The target is the inhibitor of sigma-G, Gin, from Peptococcaceae.

Target sequence: MRAEVYPVCRQCGQVPRYGLFDGFRIHGNFFCTECQERLLSAEIGSPFYLAMAAGLKEALRQKRGG

Starting antibody Fv, with each chain numbered sequentially: VH: EVQLVESGGGLVQPGGSLRLSCAASGFTVSDYSMHWVRQAPGKGLEWVGLIQSDKDLTIYDPKFQDRATISADNSKNTAYLQMNSLRAEDTAVYYCARFNKQYFDYWGQGTLVTVSS VL: DIQMTQSPSSLSASVGDRVTITCRASRDIYDALNWYQQKPGKAPKVLIYYTDSLAEGVPSRFSGSGSGTDYTLTISSLQPEDFATYYCLQNDVVPFTFGQGTKVEIK

The predicted pose of the binder on its target:
């Protein structure tokens, strides 16, 4: 079985080289380490900061409706 | 203006090889994930693989893993798909597409590959 | 691989009809679902991304909904130019996988 999972970052759309170990999931939504690092250095209120914050908030909000 | 132009399609014998080109303009290929998608005549869309050339990363659907090579020449702003050991079922229009964070926002016109004796 | 199953495979409808196309994923894809329209001889064009976000320039009669494994594209009032084949795509993980397509024919 070739079971390696290559998650797509919800924020930037990139596939991280190290797969699942190169980011984190919030209720299945994957956010890569590169975007996490950009957030830590982003100016508060910048376009990147606001987009990332919105994506994280949305991921935290959901209960999977099931 | 963003544009993608595929070329290199044509008639190939079974067992043969072909290299397709995807020339990009209006953006830098290394800034995006570039993908190849194919469509056999009268059939649906099938994802082949991607390149993230800024990270030297390529990923393929397993069914193409041993027969396909995706590459890029950033100095020519061009991505490539090399297909080897071609068979009749590889007959398809091959598209390249740019993945813009959440979806494919630009596609080329496609290039037809026909594998036939 | 995540399998995407569309239904119906084809449909015929009249101008003005409400049309609904469904897509089921073999497991949760966490809203990472696009809808594409493809007309004969042309490349696909995105309509909807991340389940319900309308792509730029796409008419508002197109809408998306769903969660988990079940997703829906709705055309609220079918127009003659909507004759096309529609594909869903999951982009939660690579390999990306398309549904098999739904051909919409206008009577």
């Amino acid at each position: 079985m070739r079971a390696e999972v290559y998650p797509v970052c919800r924020q930037c759309g990139q596939v991280p080289r190290y797969g699942l170990f190169d980011g984190f999931r919030i209720h299945g939504n994957f956010f890569c380490t590169e975007c996490q690092e950009r957030l830590l250095s982003a100016e508060i209120g910048s376009p990147f900061y606001l987009a990332m914050a919105a994506g994280l908030k949305e991921a935290l909000r959901q209960k999977r409706g099931g | 203006e963003v544009q993608l132009v595929e070329s290199g399609g044509g008639l190939v014998q079974p067992g043969g090889s072909l290299r397709l080109s995807c020339a990009a303009s209006g953006f830098t290929v290394s800034d995006y994930s570039m993908h190849w998608v194919r469509q056999a005549p009268g059939k649906g869309l099938e994802w082949v693989g991607l390149i993230q050339s800024d990270k030297d990363l390529t990923i393929y659907d397993p069914k193409f893993q041993d027969r396909a090579t995706i590459s890029a020449d950033n100095s020519k702003n061009t991505a490539y798909l090399q297909m080897n050991s071609l068979r009749a079922e590889d007959t398809a229009v091959y598209y390249c597409a740019r993945f813009n964070k959440q979806y494919f926002d630009y596609w080329g016109q496609g290039t037809l590959v026909t594998v036939s004796s | 691989d995540i399998q995407m199953t569309q239904s119906p495979s084809s449909l015929s409808a009249s101008v003005g009809d409400r049309v609904t196309i469904t897509c089921r994923a073999s497991r949760d894809i966490y809203d990472a679902l696009n809808w594409y329209q493809q007309k004969p001889g042309k490349a696909p064009k995105v309509l909807i991304y991340y389940t319900d976000s309308l792509a730029e320039g796409v008419p508002s009669r197109f809408s998306g909904s769903g969660s988990g494994t079940d997703y829906t594209l709705t055309i609220s009032s079918l127009q003659p130019e909507d004759f096309a084949t529609y594909y869903c795509l999951q982009n939660d993980v690579v390999p990306f996988t398309f549904g098999q397509g739904t051909k919409v024919e206008i009577k």

All structures and binding outcomes here are computed predictions, not measurements.

With heavy-chain Phe99Gly and light-chain Asp28Tyr and Val94Met, the first variant is predicted to bind far less well than the starting design, which remains the running best. In that design, heavy-chain Phe99 rests on target Gly13, light-chain Val94 lies against target Tyr6 and Val15 while pairing backbones with Tyr6, and light-chain Asp28 only grazes target Arg64. The variant cannot be placed reliably on the target. Removing the ring may leave a cavity, and methionine may fit poorly, but their effects cannot be separated.

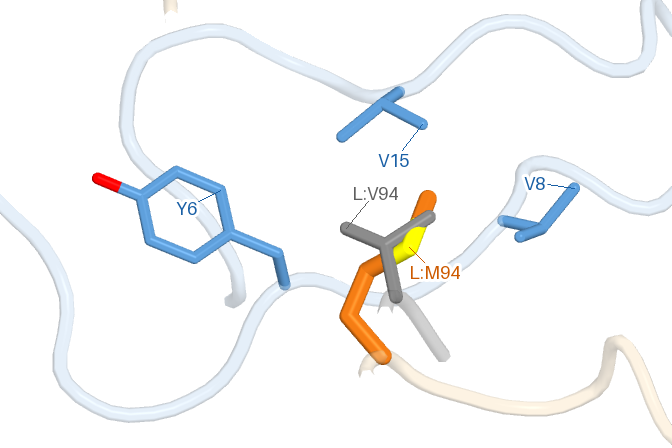
Light-chain Val94Met is shown with the old side chain in gray, the new one in orange, and target Tyr6, Val8 and Val15 in blue. Dashes in these pictures mark polar contacts in a single prediction; the description keeps to bonds found in a majority of the models.

The variant with heavy-chain Lys55Asn and Ile59Val and light-chain Asp31Tyr is expected to grip the target less tightly and is set aside. It removes the charges behind two salt bridges, from heavy-chain Lys55 to target Glu34 and from light-chain Asp31 to target Arg64. It also shortens heavy-chain Ile59, which touches target Tyr6 and Val15. Lost charge pairing is a plausible cause, although no dependable model of the new complex emerges.

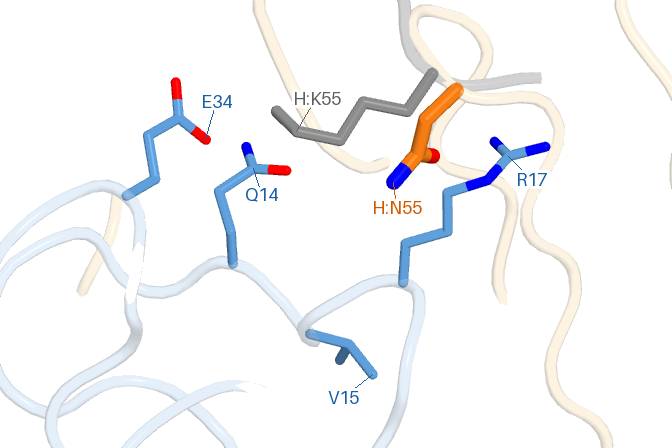
Heavy-chain Lys55Asn appears with target Gln14, Val15, Arg17 and Glu34.

Relative to the running best, heavy-chain Ile59Leu gives a better predicted binder and is carried forward. Leucine meets the same target residues, Tyr6 and Val15, but branches one carbon farther from the backbone. Heavy-chain Leu57 now reaches target Arg17 and light-chain Tyr50 hydrogen-bonds to target Gln62, while light-chain Val93 loses its packing against target Val5 and Tyr6. The altered shape may let the two surfaces settle together more comfortably.

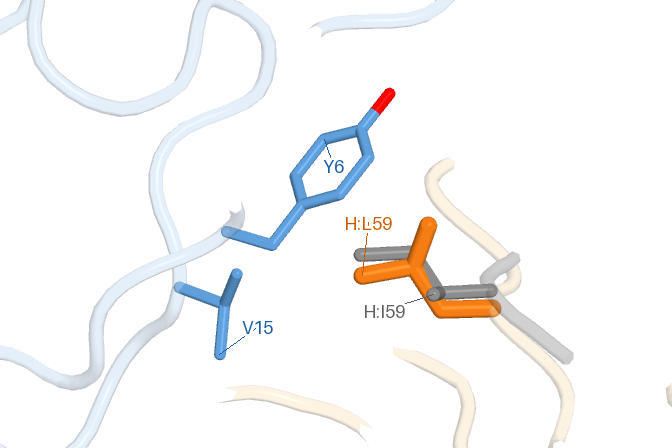
Heavy-chain Ile59Leu is drawn beside target Tyr6 and Val15.

On its own, light-chain Asp31Tyr leaves the computed association essentially unaltered and is not kept. In the running best, the aspartate hydrogen-bonds to target Gln62, and tyrosine lies against that residue instead. A polar contact appears to be exchanged for a packing contact of similar worth.

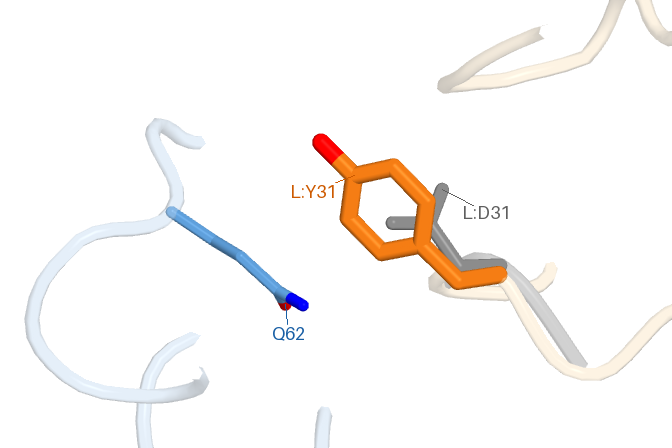
Light-chain Asp31Tyr is shown with target Gln62.

If light-chain Tyr50Trp goes ahead, the running best is predicted to be roughly matched, so it stays in place. Tyrosine hydrogen-bonds to target Arg10, Asn29 and Gln62 and also lies along Arg10. Tryptophan keeps only the packing, while light-chain Tyr30 gains a backbone hydrogen bond to target Asn29. The tyrosine's polar contacts therefore seem replaceable.

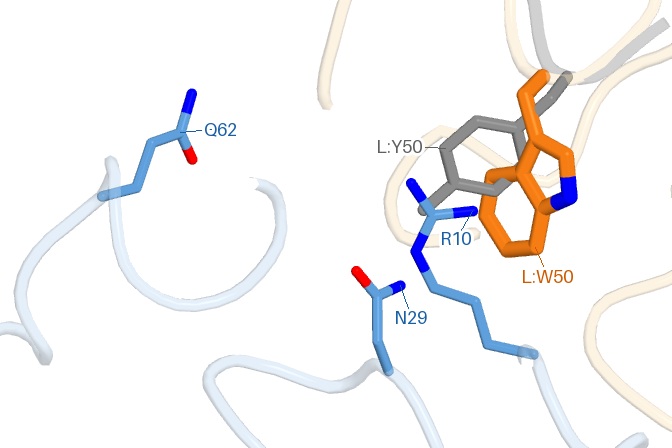
Light-chain Tyr50Trp appears with target Arg10, Asn29 and Gln62.

The form combining heavy-chain Leu57His and Tyr103Asp with light-chain Tyr50Trp and Val94Ala is modelled as gripping more tightly and becomes the running best. Where heavy-chain Leu57 leans on target Val15 and Arg17, histidine hydrogen-bonds to the Val15 backbone and sets its ring against Pro16 and Arg17. Light-chain Ala94 gives up valine's packing but keeps the backbone bond to target Tyr6. Heavy-chain Leu50 and Phe99 gain contact with target Val15 and Val8, respectively.

Heavy-chain position 103 makes no lasting contact before or after, and light-chain Trp50 now only brushes target Arg10. The histidine's fit to the target loop is an attractive explanation, but the gain belongs to the four substitutions together.

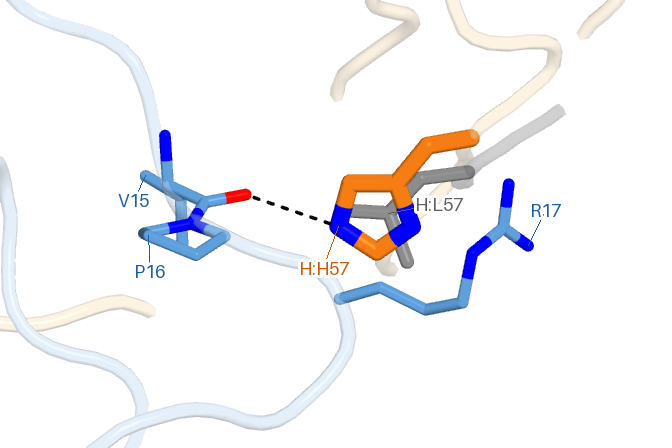
Heavy-chain Leu57His is drawn with target Val15, Pro16 and Arg17.

Light-chain Val93Trp makes the antibody a poorer predicted binder and is dropped. Valine sits against target Tyr6 and Pro7, whereas tryptophan meets Val5 and Pro7. Light-chain Ala94 gains contact with target Val15, but heavy-chain Phe99 leaves target Val8 and light-chain Asp92 loses a salt bridge to target Arg10. The bulky indole may displace its neighbours.

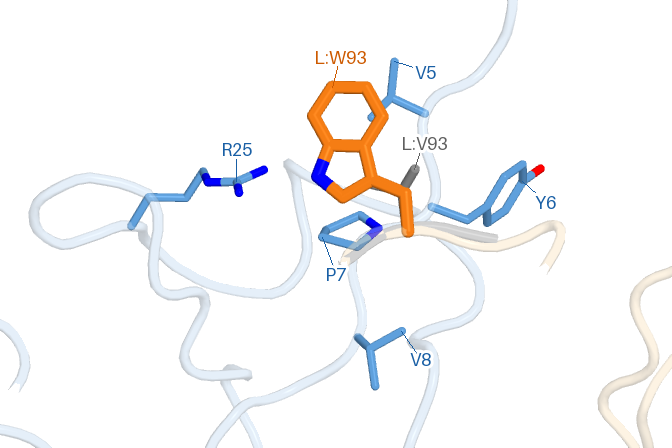
Light-chain Val93Trp is shown with target Val5, Tyr6, Pro7, Val8 and Arg25.

Together, heavy-chain Lys55Gln, Asp56Glu and His57Ile and light-chain Ala94Lys greatly weaken the predicted association, and none is kept. Without a reliable pose, the explanation rests on the old contacts. Glutamine lacks the charge that pairs with target Glu34, and the isoleucine side chain cannot hydrogen-bond to target Val15. Lysine also brings bulk and charge to the place where the light chain pairs with target Tyr6. Heavy-chain Asp56, which merely skims target Arg17, has less to lose.

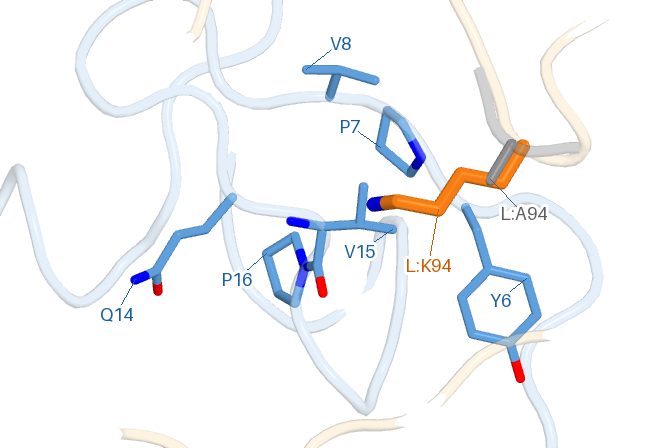
Light-chain Ala94Lys is laid onto the earlier design's pose, with target Tyr6, Pro7, Val8, Gln14, Val15 and Pro16.

If heavy-chain Asp56Glu is combined with light-chain Tyr30Arg and Phe96Arg, the running best remains the better predicted binder by far. Light-chain Phe96 normally covers target Val8, while light-chain Tyr30 rests on target Gly28 and makes a backbone hydrogen bond to Arg10. The variant finds no convincing placement. Replacing both rings with cations probably suits neither the nonpolar valine nor a surface that already carries arginine.

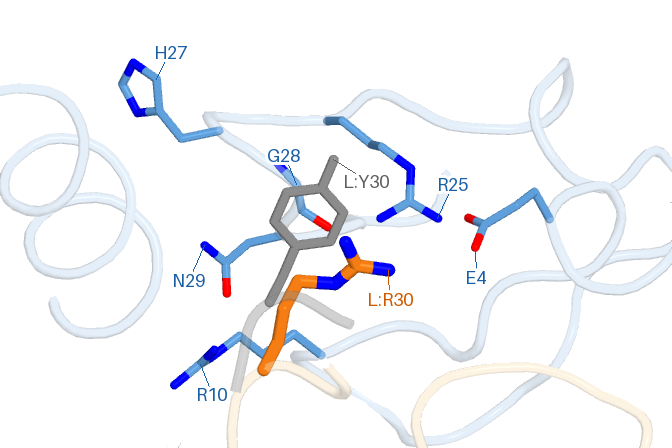
Light-chain Tyr30Arg appears with target Glu4, Arg10, Arg25, His27, Gly28 and Asn29.

The form bearing heavy-chain Ser33Ile, Phe99Ile and Lys101Ser is expected to hold the target far less tightly and is discarded. In the running best, heavy-chain Phe99 spans target Val8 and Gly13, Lys101 lies along target Gln11 and Cys12, and Ser33 just reaches target Gly13. Shrinking two side chains while enlarging the third may spoil the fit around this loop, though the new binding geometry is uncertain.

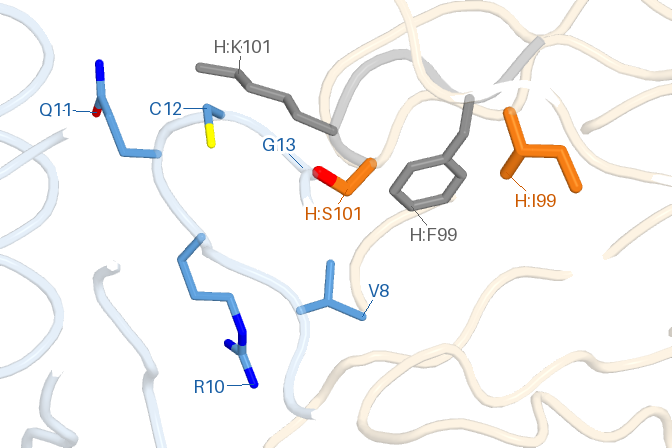
Heavy-chain Lys101Ser and Phe99Ile are laid onto the earlier design's pose, with target Val8, Arg10, Gln11, Cys12 and Gly13.

Tried on the current running best, light-chain Asp31Tyr gives a roughly equivalent predicted binder and is not adopted. Here the aspartate has no persistent partner. Tyrosine adds packing against target Gln62, while heavy-chain Phe99 loses touch with target Val8. As before, the position seems to accept a ring without profiting from it.

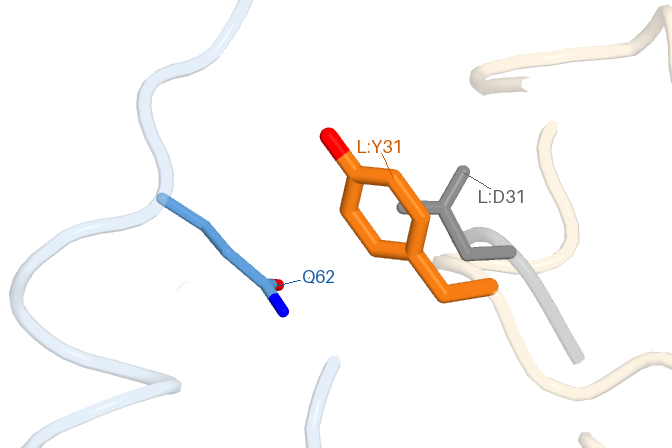
Light-chain Asp31Tyr is drawn beside target Gln62.

Heavy-chain Asn100His strengthens the computed association and joins the running best. Asparagine makes no sustained contact, and histidine only grazes target Cys12, so the benefit is probably indirect. Next door, heavy-chain Lys101 trades packing against target Cys12 for a hydrogen bond between their backbones, and heavy-chain Gln102 gains one to the backbone of target Arg10. Light-chain Tyr30 moves its backbone bond from target Arg10 to Asn29, and heavy-chain Phe99 releases target Val8. Histidine may favor a CDR-H3 shape that better follows the target's main chain.

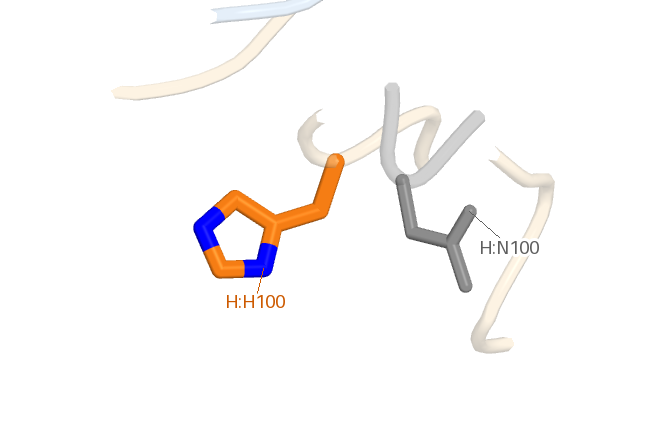
Heavy-chain Asn100His is shown with no target residue close enough to be drawn.

With heavy-chain Asp31His and light-chain Asp92Asn and Ala94Ser, the variant is predicted to fall far short of the running best and is set aside. Light-chain Asp92 and Ala94 pair backbones with target Val8 and Tyr6, respectively, while heavy-chain Asp31 scarcely meets target Gln14. Such backbone bonds could in principle survive these modest substitutions, yet no trustworthy pose results. The contacts do not explain so large a loss.

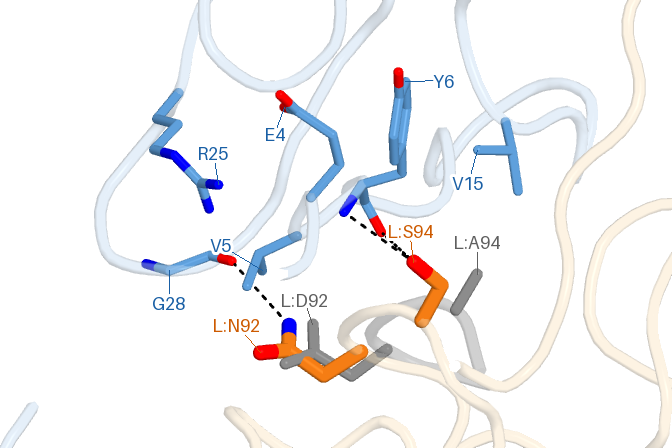
Light-chain Asp92Asn and Ala94Ser appear with target Glu4, Val5, Tyr6, Val15, Arg25 and Gly28.

The heavy-chain Tyr32Asn, Asp54Gly and His57Phe form is predicted to grip the target more tightly and becomes the running best. Phenylalanine forfeits histidine's hydrogen bond but extends its packing from target Pro16 and Arg17 to include Tyr6 and Val15. Heavy-chain Asn32 gains only a glancing contact with target Gln14, and position 54 has no steady partner in either form. Broader nonpolar coverage is the likeliest explanation, although the other substitutions could help through loop shape.

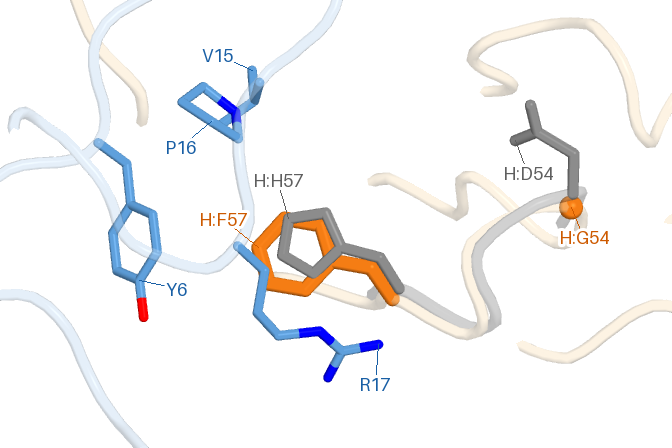
Heavy-chain His57Phe and Asp54Gly are drawn with target Tyr6, Val15, Pro16 and Arg17.

Relative to the running best, light-chain Asp28Gln yields a binder of about equal predicted strength and is not retained. Aspartate has no regular contact, whereas glutamine reaches Gly66 at the very end of the target chain. Touching a terminus that is probably mobile seems to offer little.

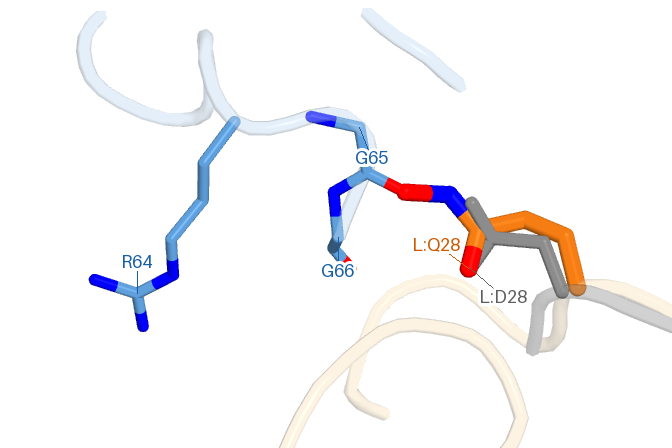
Light-chain Asp28Gln is shown with target Arg64, Gly65 and Gly66.

Heavy-chain Asp31Ser, Lys55Leu and Phe57Met with light-chain Asp92Leu sharply weaken the modelled association and are discarded. Leucine cannot reproduce the bonds from the heavy-chain Lys55 side chain to target Gln14 and Glu34, and methionine lacks the flat face of heavy-chain Phe57. The light-chain residue that pairs with target Val8 changes too. Any of these could contribute, since the variant has no well-defined pose to distinguish them.

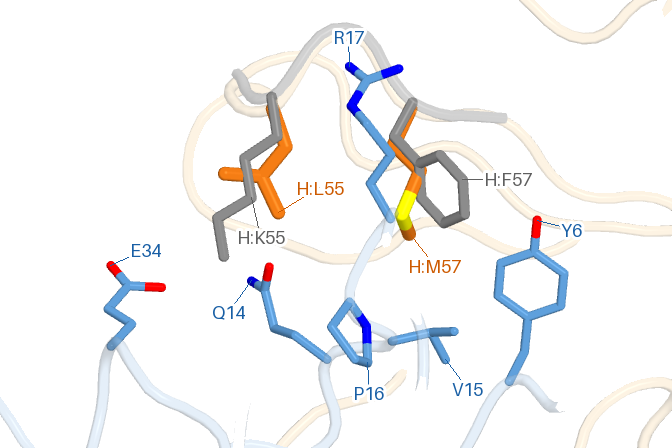
Heavy-chain Phe57Met and Lys55Leu are laid onto the earlier design's pose, with target Tyr6, Gln14, Val15, Pro16, Arg17 and Glu34.

If heavy-chain Gln52Ser and light-chain Ala94Val and Phe96Trp go ahead, the running best is expected to remain much the better binder. Serine loses glutamine's packing against target Gln14 and its hydrogen bond to the Val15 backbone. Light-chain Trp96 keeps the contacts with target Val8 and Val15. Light-chain Val94 regains target Tyr6 and Val15 just as heavy-chain Phe57 loses them, suggesting competition for one patch. Heavy-chain Lys55 also loses its bond to target Gln14, and new bonds from heavy-chain Ser53 and Gln102 to target Gln14 and Gln11 apparently fail to compensate.

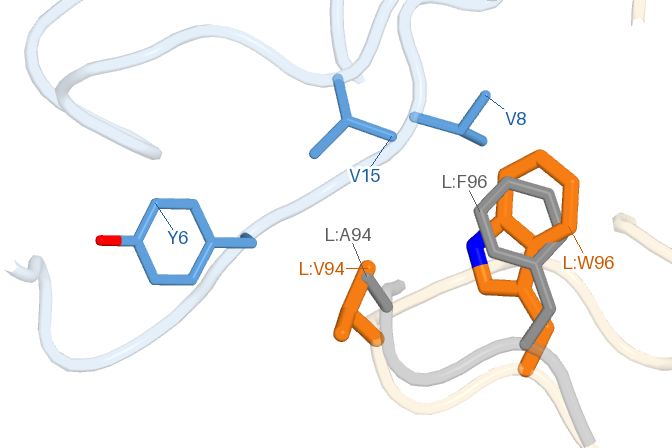
Light-chain Ala94Val and Phe96Trp appear with target Tyr6, Val8 and Val15.

The form with heavy-chain Leu59Asn and Phe99Met and light-chain Asp31Pro has a far looser predicted grip and is not kept. Polar asparagine hardly reaches target Tyr6, which leucine covers, although methionine still meets target Gly13. Proline touches target Asn29, giving up aspartate's hydrogen bond to Gln62 and removing a like charge near Glu58. Heavy-chain Phe57 leaves target Pro16, and heavy-chain Lys101 loses its backbone bonds to target Cys12 and Gly13. Despite new contacts with target Gln14 and Val5, the heavy-chain loops appear less well seated.

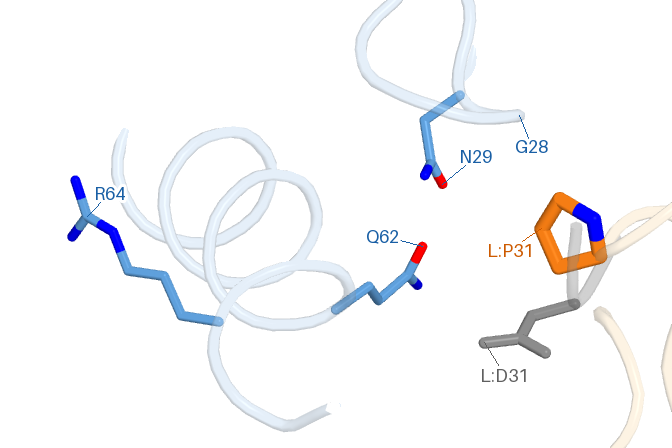
Light-chain Asp31Pro is drawn with target Gly28, Asn29, Gln62 and Arg64.

The best design overall is predicted to bind far better than the start, with a confidently modelled interface. It carries heavy-chain Tyr32Asn, Asp54Gly, Leu57Phe, Ile59Leu, Asn100His and Tyr103Asp, and light-chain Tyr50Trp and Val94Ala.

Final sequence: VH: EVQLVESGGGLVQPGGSLRLSCAASGFTVSDNSMHWVRQAPGKGLEWVGLIQSGKDFTLYDPKFQDRATISADNSKNTAYLQMNSLRAEDTAVYYCARFHKQDFDYWGQGTLVTVSS VL: DIQMTQSPSSLSASVGDRVTITCRASRDIYDALNWYQQKPGKAPKVLIYWTDSLAEGVPSRFSGSGSGTDYTLTISSLQPEDFATYYCLQNDVAPFTFGQGTKVEIK

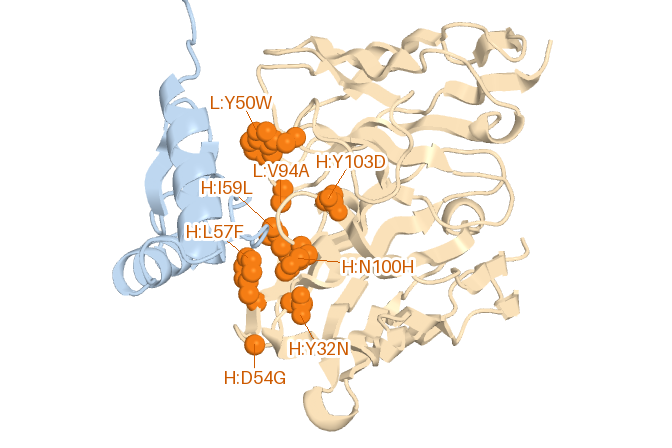
The whole final complex is shown with the target in pale blue, the binder in pale orange, and side chains that differ from the start as orange spheres.

The predictions favor a binder that follows the target loop from Tyr6 to Arg17, covering its nonpolar side chains and hydrogen-bonding to its backbone. On the heavy chain, this means an aromatic ring at 57, leucine at 59, glutamine at 52 and a lysine at 55 that reaches target Glu34. In CDR-H3, it means Phe99 over target Gly13 and histidine at 100, alongside Lys101 and Gln102, which bond to the target backbone. Only Leu59 and His100 are supported by gains from single substitutions.

On the light chain, the predictions favor backbone pairing at 92 and 94, as Asp92 and Ala94 provide, a compact valine at 93, and rings at 30 and 96. Positions 28, 31 and 50 tolerate the single substitutions tried. Bulk at light-chain 93 is best avoided. On the less direct evidence of combined substitutions, so are long or positively charged side chains at light-chain 94 and 96, a shorter side chain at heavy-chain 52, and loss of the charge at heavy-chain 55 or the ring at heavy-chain 99.